The binder covers a surface of a Katanobacteria methyltransferase made up of the N-terminal strand, a nearby helix and arginine-bearing loops. All structures here are models, and all effects on binding are computed from them rather than measured.

Target sequence: MNIIWVNKTREDLAQEFSGIGVEIGVEQGVFSEIICQNKNVQKLYSIDAWKSHREYRDHTHQQKLDKFYELSKIRLSPYDCELVRKFSSEAASDFMDKVLDFVYIDANHDYEHVTEDIEMWLKKVKSGGIISGHDYIRRKGQDKYYAVVQAVNDFVKANKIEELFIYRGEQPASWKFIKP

Starting binder: MYLELDRDDIVFTEDGFERTVDFPIRIVREDGSTEEIVVVKDEEFFDDLAIVDAADEVFDRVFN

Structure prediction before any mutation:
């Protein structure tokens, strides 16, 4: 199994996308727009719950997320992009298996959520399609909250994925593998 | 130009009181020529995250 580091950004990765895809974790829609500007992308589903995990502590944070959702709607309105305001697991059930050409995972960074997102969305992607995500960065001492490297590395090893690409031209880096 | 590491090429070495892990990271140039840089780490605390540290050392040296 090879790990390959390229001097490229997530914007370069987005130029590799084509067909129909999903982005998990949208926030303000900035990366969604970059994906949609690629003329080879026919349709994007931009999936984010826009919901605070800390809602019992700070409802002001939820108001900010609501504003991000509205900004995303405005930003993405010129494109063939559907905003899906659901948690990742809820949204995944809306898709038949093997219908997507790509996925980009950028939601929760803990080990369990990253692993679950990869497992769920891998099923929805066609063979030869792109499985990718963000936040491939080591954060020593924060492993409980930031475990993307661990989850991705464990996943590709356990599933005998032969090549893992790291888009290291920026930090945090993006990661990519091709569904067998 | 890119870097690559085959995980099967990682070597654990014991020499007296030292235990080390060798990460043979290859620099692959646009013309297809290659150069290998072996990053050596202390094996006592090895985990898969050491792969990232080793690659970052070479990446920063080559691209920055």
């Amino acid at each position: 199994m090879n790990i390959i580091w390229v001097n490229k950004t997530r914007e370069d990765l987005a130029q590799e996308f084509s067909g129909i895809g999903v982005e998990i974790g949208v926030e303000q829609g900035v990366f969604s727009e970059i994906i949609c500007q690629n003329k080879n992308v026919q349709k994007l589903y931009s999936i984010d719950a826009w919901k605070s995990h800390r809602e019992y502590r700070d409802h002001t944070h939820q108001q900010k997320l609501d504003k991000f959702y509205e900004l995303s709607k405005i930003r993405l309105s010129p494109y063939d992009c559907e905003l899906v305001r659901k948690f990742s697991s809820e949204a995944a059930s809306d898709f038949m298996d093997k219908v997507l050409d790509f996925v980009y995972i950028d939601a929760n960074h803990d080990y369990e959520h990253v692993t679950e997102d990869i497992e769920m969305w891998l099923k929805k992607v066609k063979s030869g399609g792109i499985i990718s995500g963000h936040d491939y960065i080591r954060r020593k001492g924060q492993d409980k909250y930031y475990a993307v490297v661990q989850a991705v590395n464990d996943f590709v090893k356990a599933n005998k994925i032969e090549e893992l690409f790291i888009y290291r031209g920026e930090q945090p880096a993006s990661w990519k593998f091709i569904k067998p | 130009m890119y870097l690559e590491l085959d995980r099967d090429d990682i070597v654990f070495t014991e020499d007296g009181f030292e235990r080390t892990v060798d990460f043979p990271i290859r620099i692959v140039r646009e013309d297809g020529s290659t150069e290998e840089i072996v990053v050596v780490k202390d094996e006592e605390f090895f985990d898969d995250l050491a792969i990232v540290d080793a690659a970052d050392e070479v990446f920063d040296r080559v691209f920055n």

Each mutant is compared with the parent, the leading design at that point. Swapped residues belong to the binder, and the partners they touch belong to the target.

## Mutant 1

Q: What do p.Tyr2Met, p.Asp47Glu and p.Leu49Met do?

A: Tyr2 rests on target Ile4, Asp47 grazes Arg138, and Leu49 lies against Arg138, Val149 and Gln150. Predicted affinity falls sharply. The mutant cannot be placed reliably, leaving the cause open.

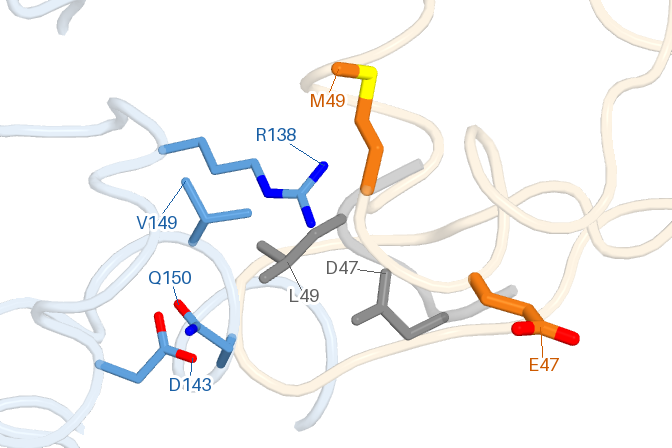
p.Leu49Met and p.Asp47Glu overlaid on the parent's pose near Arg138, with old side chains gray, new ones orange and target residues blue. These views use one predicted model apiece and draw its polar contacts as dashes; the text follows the consensus of the predictions, so the two can differ.

## Mutant 2

Q: What if p.Asp47Glu comes with p.Asp60Ser?

A: Asp47 skims target Arg138, while Asp60 forms a salt bridge with Arg168. The predicted loss is large. Neither new residue holds a lasting contact, and removing the charge that pairs with Arg168 may contribute.

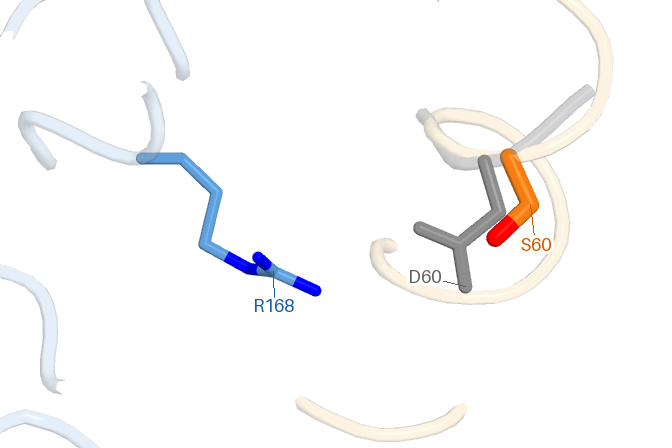
p.Asp60Ser beside target Arg168.

## Mutant 3

Q: How does the binder's first strand take p.Leu3Phe, p.Glu4Pro and p.Leu5Phe?

A: Leu3 and Leu5 make backbone hydrogen bonds to target Trp5 and Ile3 respectively, and both touch Trp5. Glu4 brushes that strand. Predicted binding is greatly reduced. No dependable pose emerges; proline may distort the strand, or the rings may crowd Trp5.

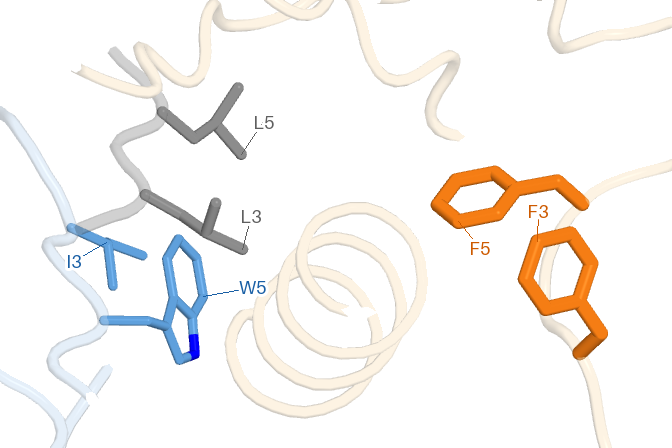
p.Leu5Phe and p.Leu3Phe overlaid on the parent's pose near target Ile3 and Trp5.

## Mutant 4

Q: What follows from p.Arg7Gln and p.Ile51Thr?

A: Arg7 hydrogen-bonds through its backbone to target Met1 and sits near the like-charged Lys157. Ile51, in the binder's helix, touches Trp5. The pair is predicted to impair binding severely. Placement is uncertain, but polar threonine may suit the tryptophan ring poorly.

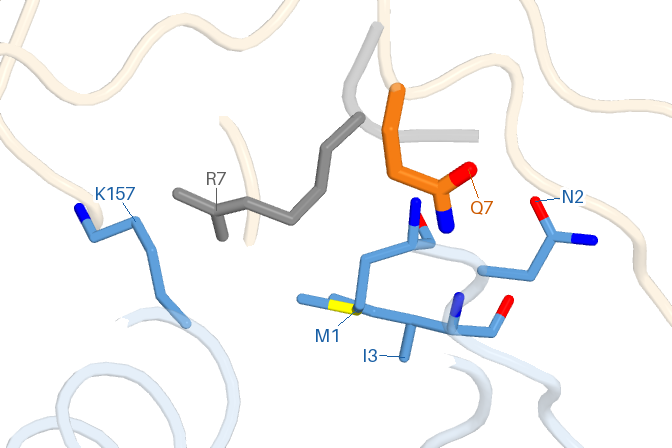
p.Arg7Gln overlaid on the parent's pose near target Met1 and Lys157.

## Mutant 5

Q: How do p.Leu49Glu and p.Phe59Leu fare?

A: Leu49 meets target Arg138, Val149 and Gln150, while Phe59 spans Trp5, Val6, Asn7 and Arg168. Predicted affinity falls steeply. Without a trustworthy pose, losing the broad aromatic face is only a possible reason.

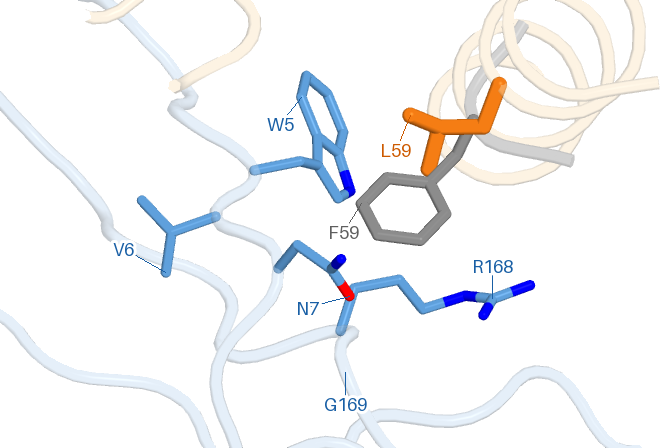
p.Phe59Leu overlaid on the parent's pose near target Trp5 and Arg168.

## Mutant 6

Q: What comes of p.Glu4Arg, p.Leu49Gln and p.Asp53Glu?

A: Glu4 grazes the target's first strand, Leu49 touches Arg138, Val149 and Gln150, and Asp53 pairs with Arg138. Predicted affinity rises, and this mutant becomes the parent.

Arg4 hydrogen-bonds to target Asn2, Gln49 stays against Arg138 and Val149, and Glu53 keeps the salt bridge. Binder Asp6 and Asp48 gain contacts with Asn2 and Gln150 respectively. Closer engagement of these polar residues may help, though no swap can be credited alone.

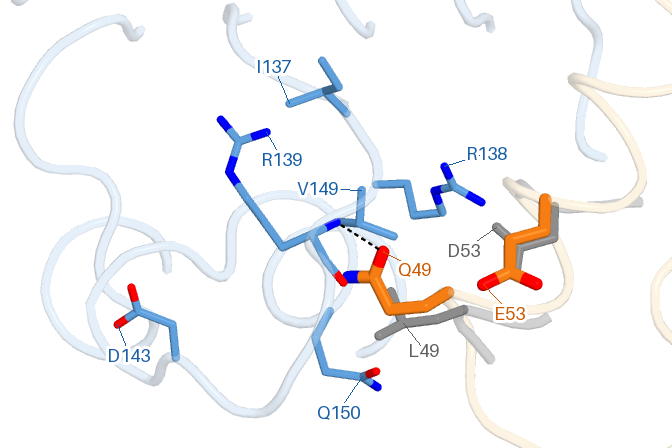
p.Leu49Gln and p.Asp53Glu around target Arg138 and Val149.

## Mutant 7

Q: What about p.Gln49Glu, p.Ile51Met and p.Asp60Tyr?

A: Gln49 contacts target Arg138 and Val149, Ile51 touches Ile3 and Trp5, and Asp60 pairs with Arg168. Predicted binding is reduced. Glu49 gains a salt bridge to Arg138 and a hydrogen bond to Gln150 but leaves Val149. Met51 loses Trp5, and Tyr60 finds no stable partner. These losses probably outweigh the new bonds.

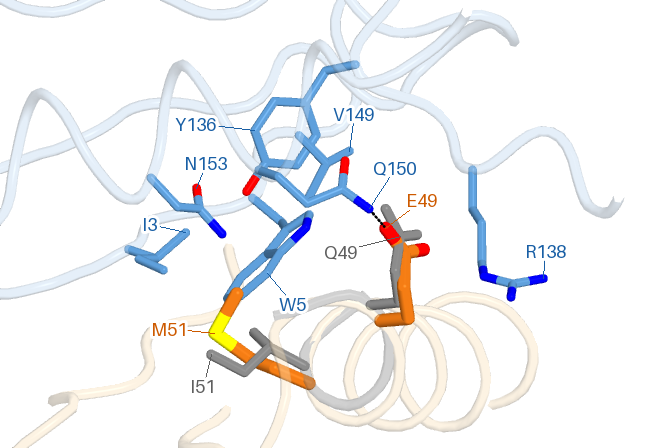
p.Gln49Glu and p.Ile51Met with target Arg138, Gln150, Ile3 and Trp5.

## Mutant 8

Q: Where do p.Ile51Val and p.Phe63His lead?

A: Ile51 leans on target Ile3 and Trp5, and Phe63 on Asn7. The result is a large predicted loss. The binding geometry is unresolved, though both swaps remove hydrophobic surface, which may matter here.

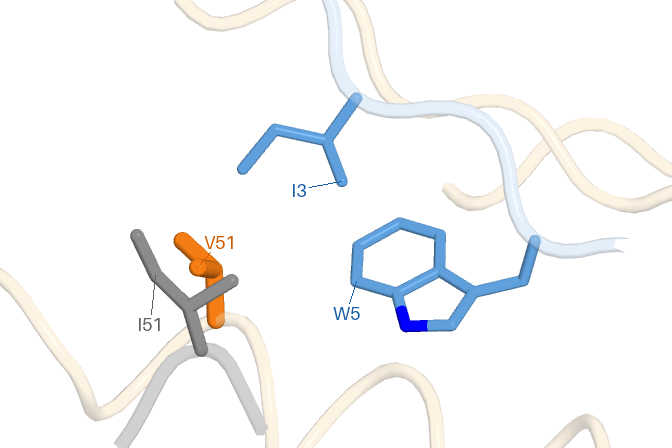
p.Ile51Val beside target Ile3 and Trp5.

## Mutant 9

Q: What is the effect of p.Arg4His and p.Gln49Tyr?

A: Arg4 hydrogen-bonds to target Asn2, and Gln49 lies against Arg138 and Val149. Predicted binding is essentially unchanged, so the parent stays. Both new residues preserve those contacts. Tyr49 adds a hydrogen bond to the backbone of target Tyr146, perhaps offset by binder Asp6 leaving Asn2.

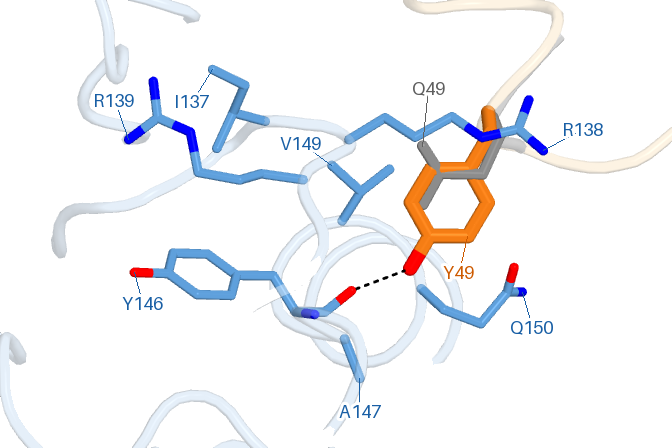
p.Gln49Tyr among target Arg138, Tyr146 and Val149.

## Mutant 10

Q: How do p.Tyr2Phe, p.Leu5Met and p.Phe59Met combine?

A: Tyr2 covers target Ile4 and Val6, Leu5 meets Ile3 and Trp5, and Phe59 touches Trp5, Asn7 and Arg168. Predicted affinity falls a long way. Phe2 and Met5 keep the old contacts, but Met59 loses Trp5, suggesting that a flexible chain replaces the ring poorly.

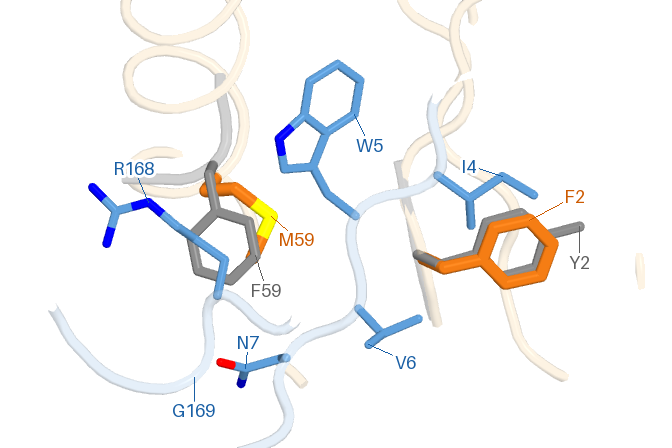
p.Phe59Met and p.Tyr2Phe near target Ile4, Trp5 and Arg168.

## Mutant 11

Q: What happens with p.Arg4Lys, p.Leu5Ile and p.Phe63Tyr?

A: Arg4 bonds to target Asn2, Leu5 meets Ile3 and Trp5, and Phe63 touches Asn7. The swaps are predicted to impair binding greatly. Ile5 and Tyr63 keep their partners, but Lys4 loses the hydrogen bond. Binder Leu3 and Ile51 no longer nestle against Trp5, and Asp6 leaves Asn2. Isoleucine's branching near the backbone may disturb the fit.

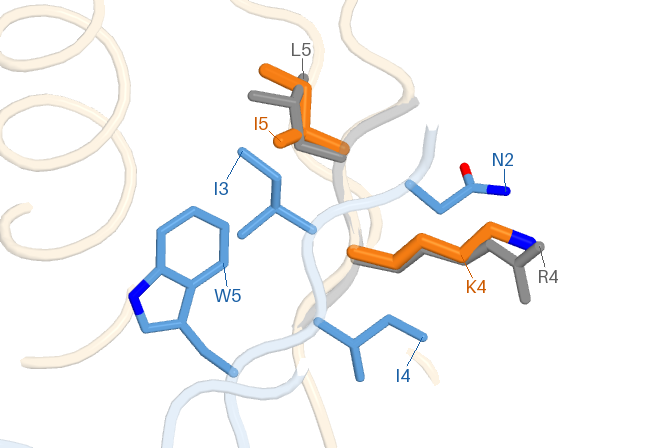
p.Leu5Ile and p.Arg4Lys along target Asn2 to Trp5.

## Mutant 12

Q: What do p.Asp8Ile and p.Phe59Glu bring?

A: Asp8 hardly reaches target Met1, while Phe59 contacts Trp5, Asn7 and Arg168. They bring a heavy predicted loss. No convincing pose is found; glutamate could complement Arg168 but is probably a poor neighbour for Trp5.

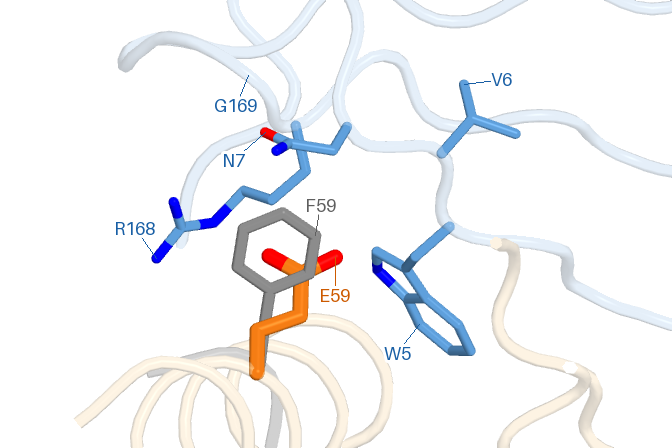
p.Phe59Glu overlaid on the parent's pose near target Trp5 and Arg168.

## Mutant 13

Q: How does the helix respond to p.Gln49Asp, p.Glu53Phe and p.Ala55Met?

A: Gln49 touches target Arg138 and Val149, Glu53 pairs with Arg138, and Ala55 sits against Trp5. Predicted binding is sharply reduced. Asp49 trades its partners for Gln150, and Phe53 touches Arg138 without a salt bridge. Met55 still meets Trp5, but binder Val52 joins it there and Leu5 loses that contact. The extra bulk may shift the helix.

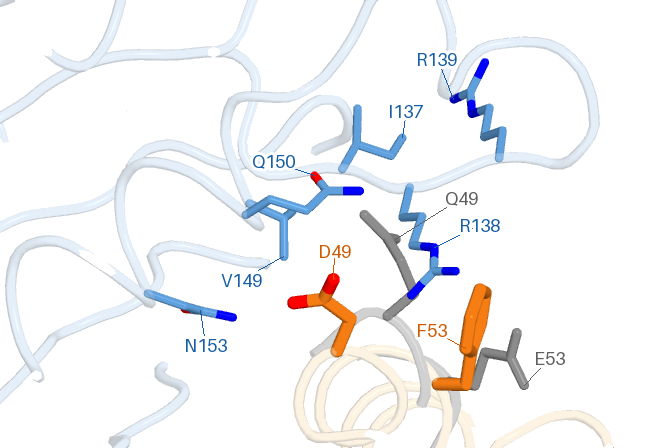
p.Gln49Asp and p.Glu53Phe near target Arg138 and Gln150.

## Mutant 14

Q: What results from p.Gln49Phe and p.Glu53Gln?

A: Gln49 rests on target Arg138 and Val149, and Glu53 forms a salt bridge with Arg138. Predicted affinity holds about level, and the parent is kept. Phe49 retains both contacts, while Gln53 only skims Arg138. Either the bridge is dispensable or the ring compensates for it.

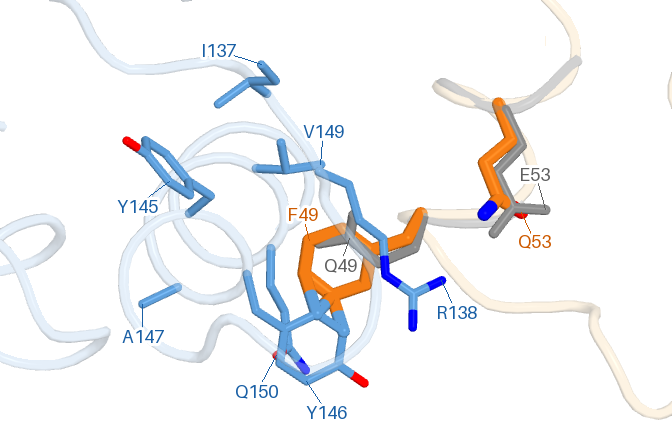
p.Gln49Phe and p.Glu53Gln near target Arg138 and Val149.

## Mutant 15

Q: What about p.Ala55Ile, p.Asp56Gln and p.Phe59Ser?

A: Ala55 and Phe59 both touch target Trp5, and Asp56 pairs with Arg168, which Phe59 also contacts. Predicted affinity falls drastically. The pose is unreliable, so crowding, lost charge and the missing ring all remain possible causes.

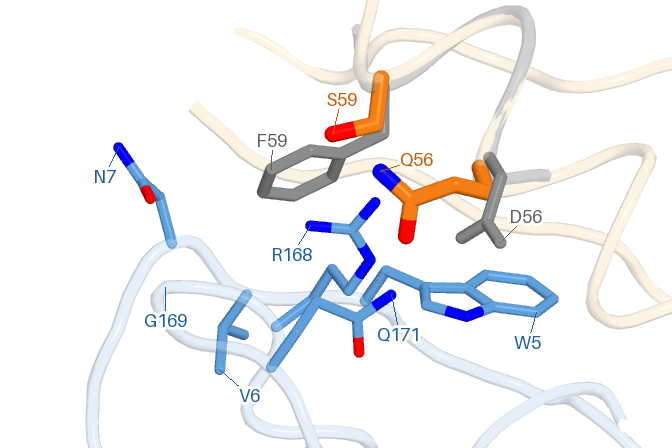
p.Phe59Ser and p.Asp56Gln overlaid on the parent's pose near target Trp5 and Arg168.

## Mutant 16

Q: How do p.Leu3Val and p.Phe59Tyr compare with the parent?

A: Leu3 pairs with the backbone of target Trp5, and both Leu3 and Phe59 lie against that residue. The predicted loss is severe. No pose is well supported; valine may be too short, or the added hydroxyl may lack room.

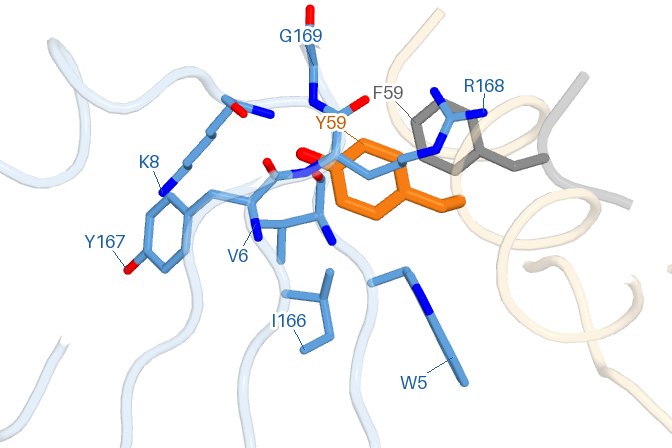
p.Phe59Tyr overlaid on the parent's pose near target Trp5 and Arg168.

## Mutant 17

Q: What do p.Glu53Lys and p.Phe63Tyr change?

A: Glu53 pairs with target Arg138, and Phe63 rests on Asn7. Predicted binding is much reduced, and the mutant has no settled placement. Lysine may repel Arg138, although Tyr63 also appears in mutant 11 and could share the blame.

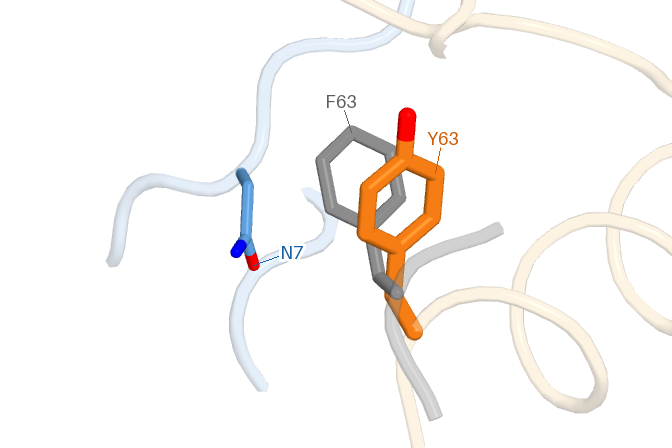
p.Phe63Tyr overlaid on the parent's pose beside target Asn7.

## Mutant 18

Q: What follows from p.Tyr2Phe and p.Arg7Val?

A: Tyr2 covers target Ile4 and Val6, while Arg7 bonds to Met1 and sits near Lys157. The pair is predicted to improve binding and is carried forward.

Phe2 keeps the same partners. Val7 retains the backbone bond and touches target Ile3 as well as Met1. Binder Asp48 gains a salt bridge with Lys157, though Arg4 loses its hydrogen bond to Asn2. Trading a repelling charge for hydrophobic contact plausibly helps, but neither swap is tested alone.

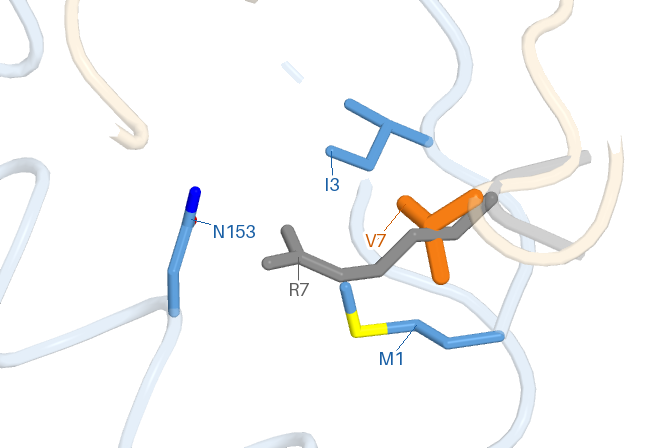
p.Arg7Val near target Met1, Ile3 and Asn153.

## What the target wants

Mutant 18 is the best design overall, with a confidently modelled interface and a predicted gain over the start. It carries p.Tyr2Phe, p.Glu4Arg, p.Arg7Val, p.Leu49Gln and p.Asp53Glu.

Final binder: MFLRLDVDDIVFTEDGFERTVDFPIRIVREDGSTEEIVVVKDEEFFDDQAIVEAADEVFDRVFN

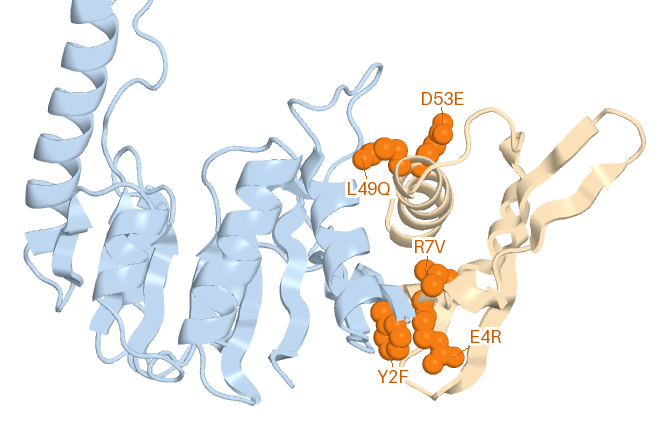
The final complex, with the target pale blue, the binder pale orange and side chains changed from the start as orange spheres.

The predictions favor a binder strand that pairs with the target's N-terminal strand through Leu3, Leu5 and a small hydrophobic residue at 7. They also favor a close hydrophobic fit around target Trp5, supplied by binder Leu3, Leu5, Ile51, Ala55 and Phe59, with Phe2 and Phe63 covering neighbouring target residues.

Around that core, the favored design sets acids opposite positive charges: binder Asp56 and Asp60 at Arg168, Asp48 at Lys157 and, less critically, Glu53 at Arg138. Binder position 49 accepts glutamine or an aromatic ring against Arg138 and Val149, and position 4 accepts arginine or histidine at Asn2.

The predictions disfavor replacing Phe59 or Phe63, reshaping the other side chains around Trp5, removing the acids facing Arg168, and putting proline in the strand, an acid at 49 or lysine at 53. Every mutant combines swaps, so these preferences for individual positions remain inferences.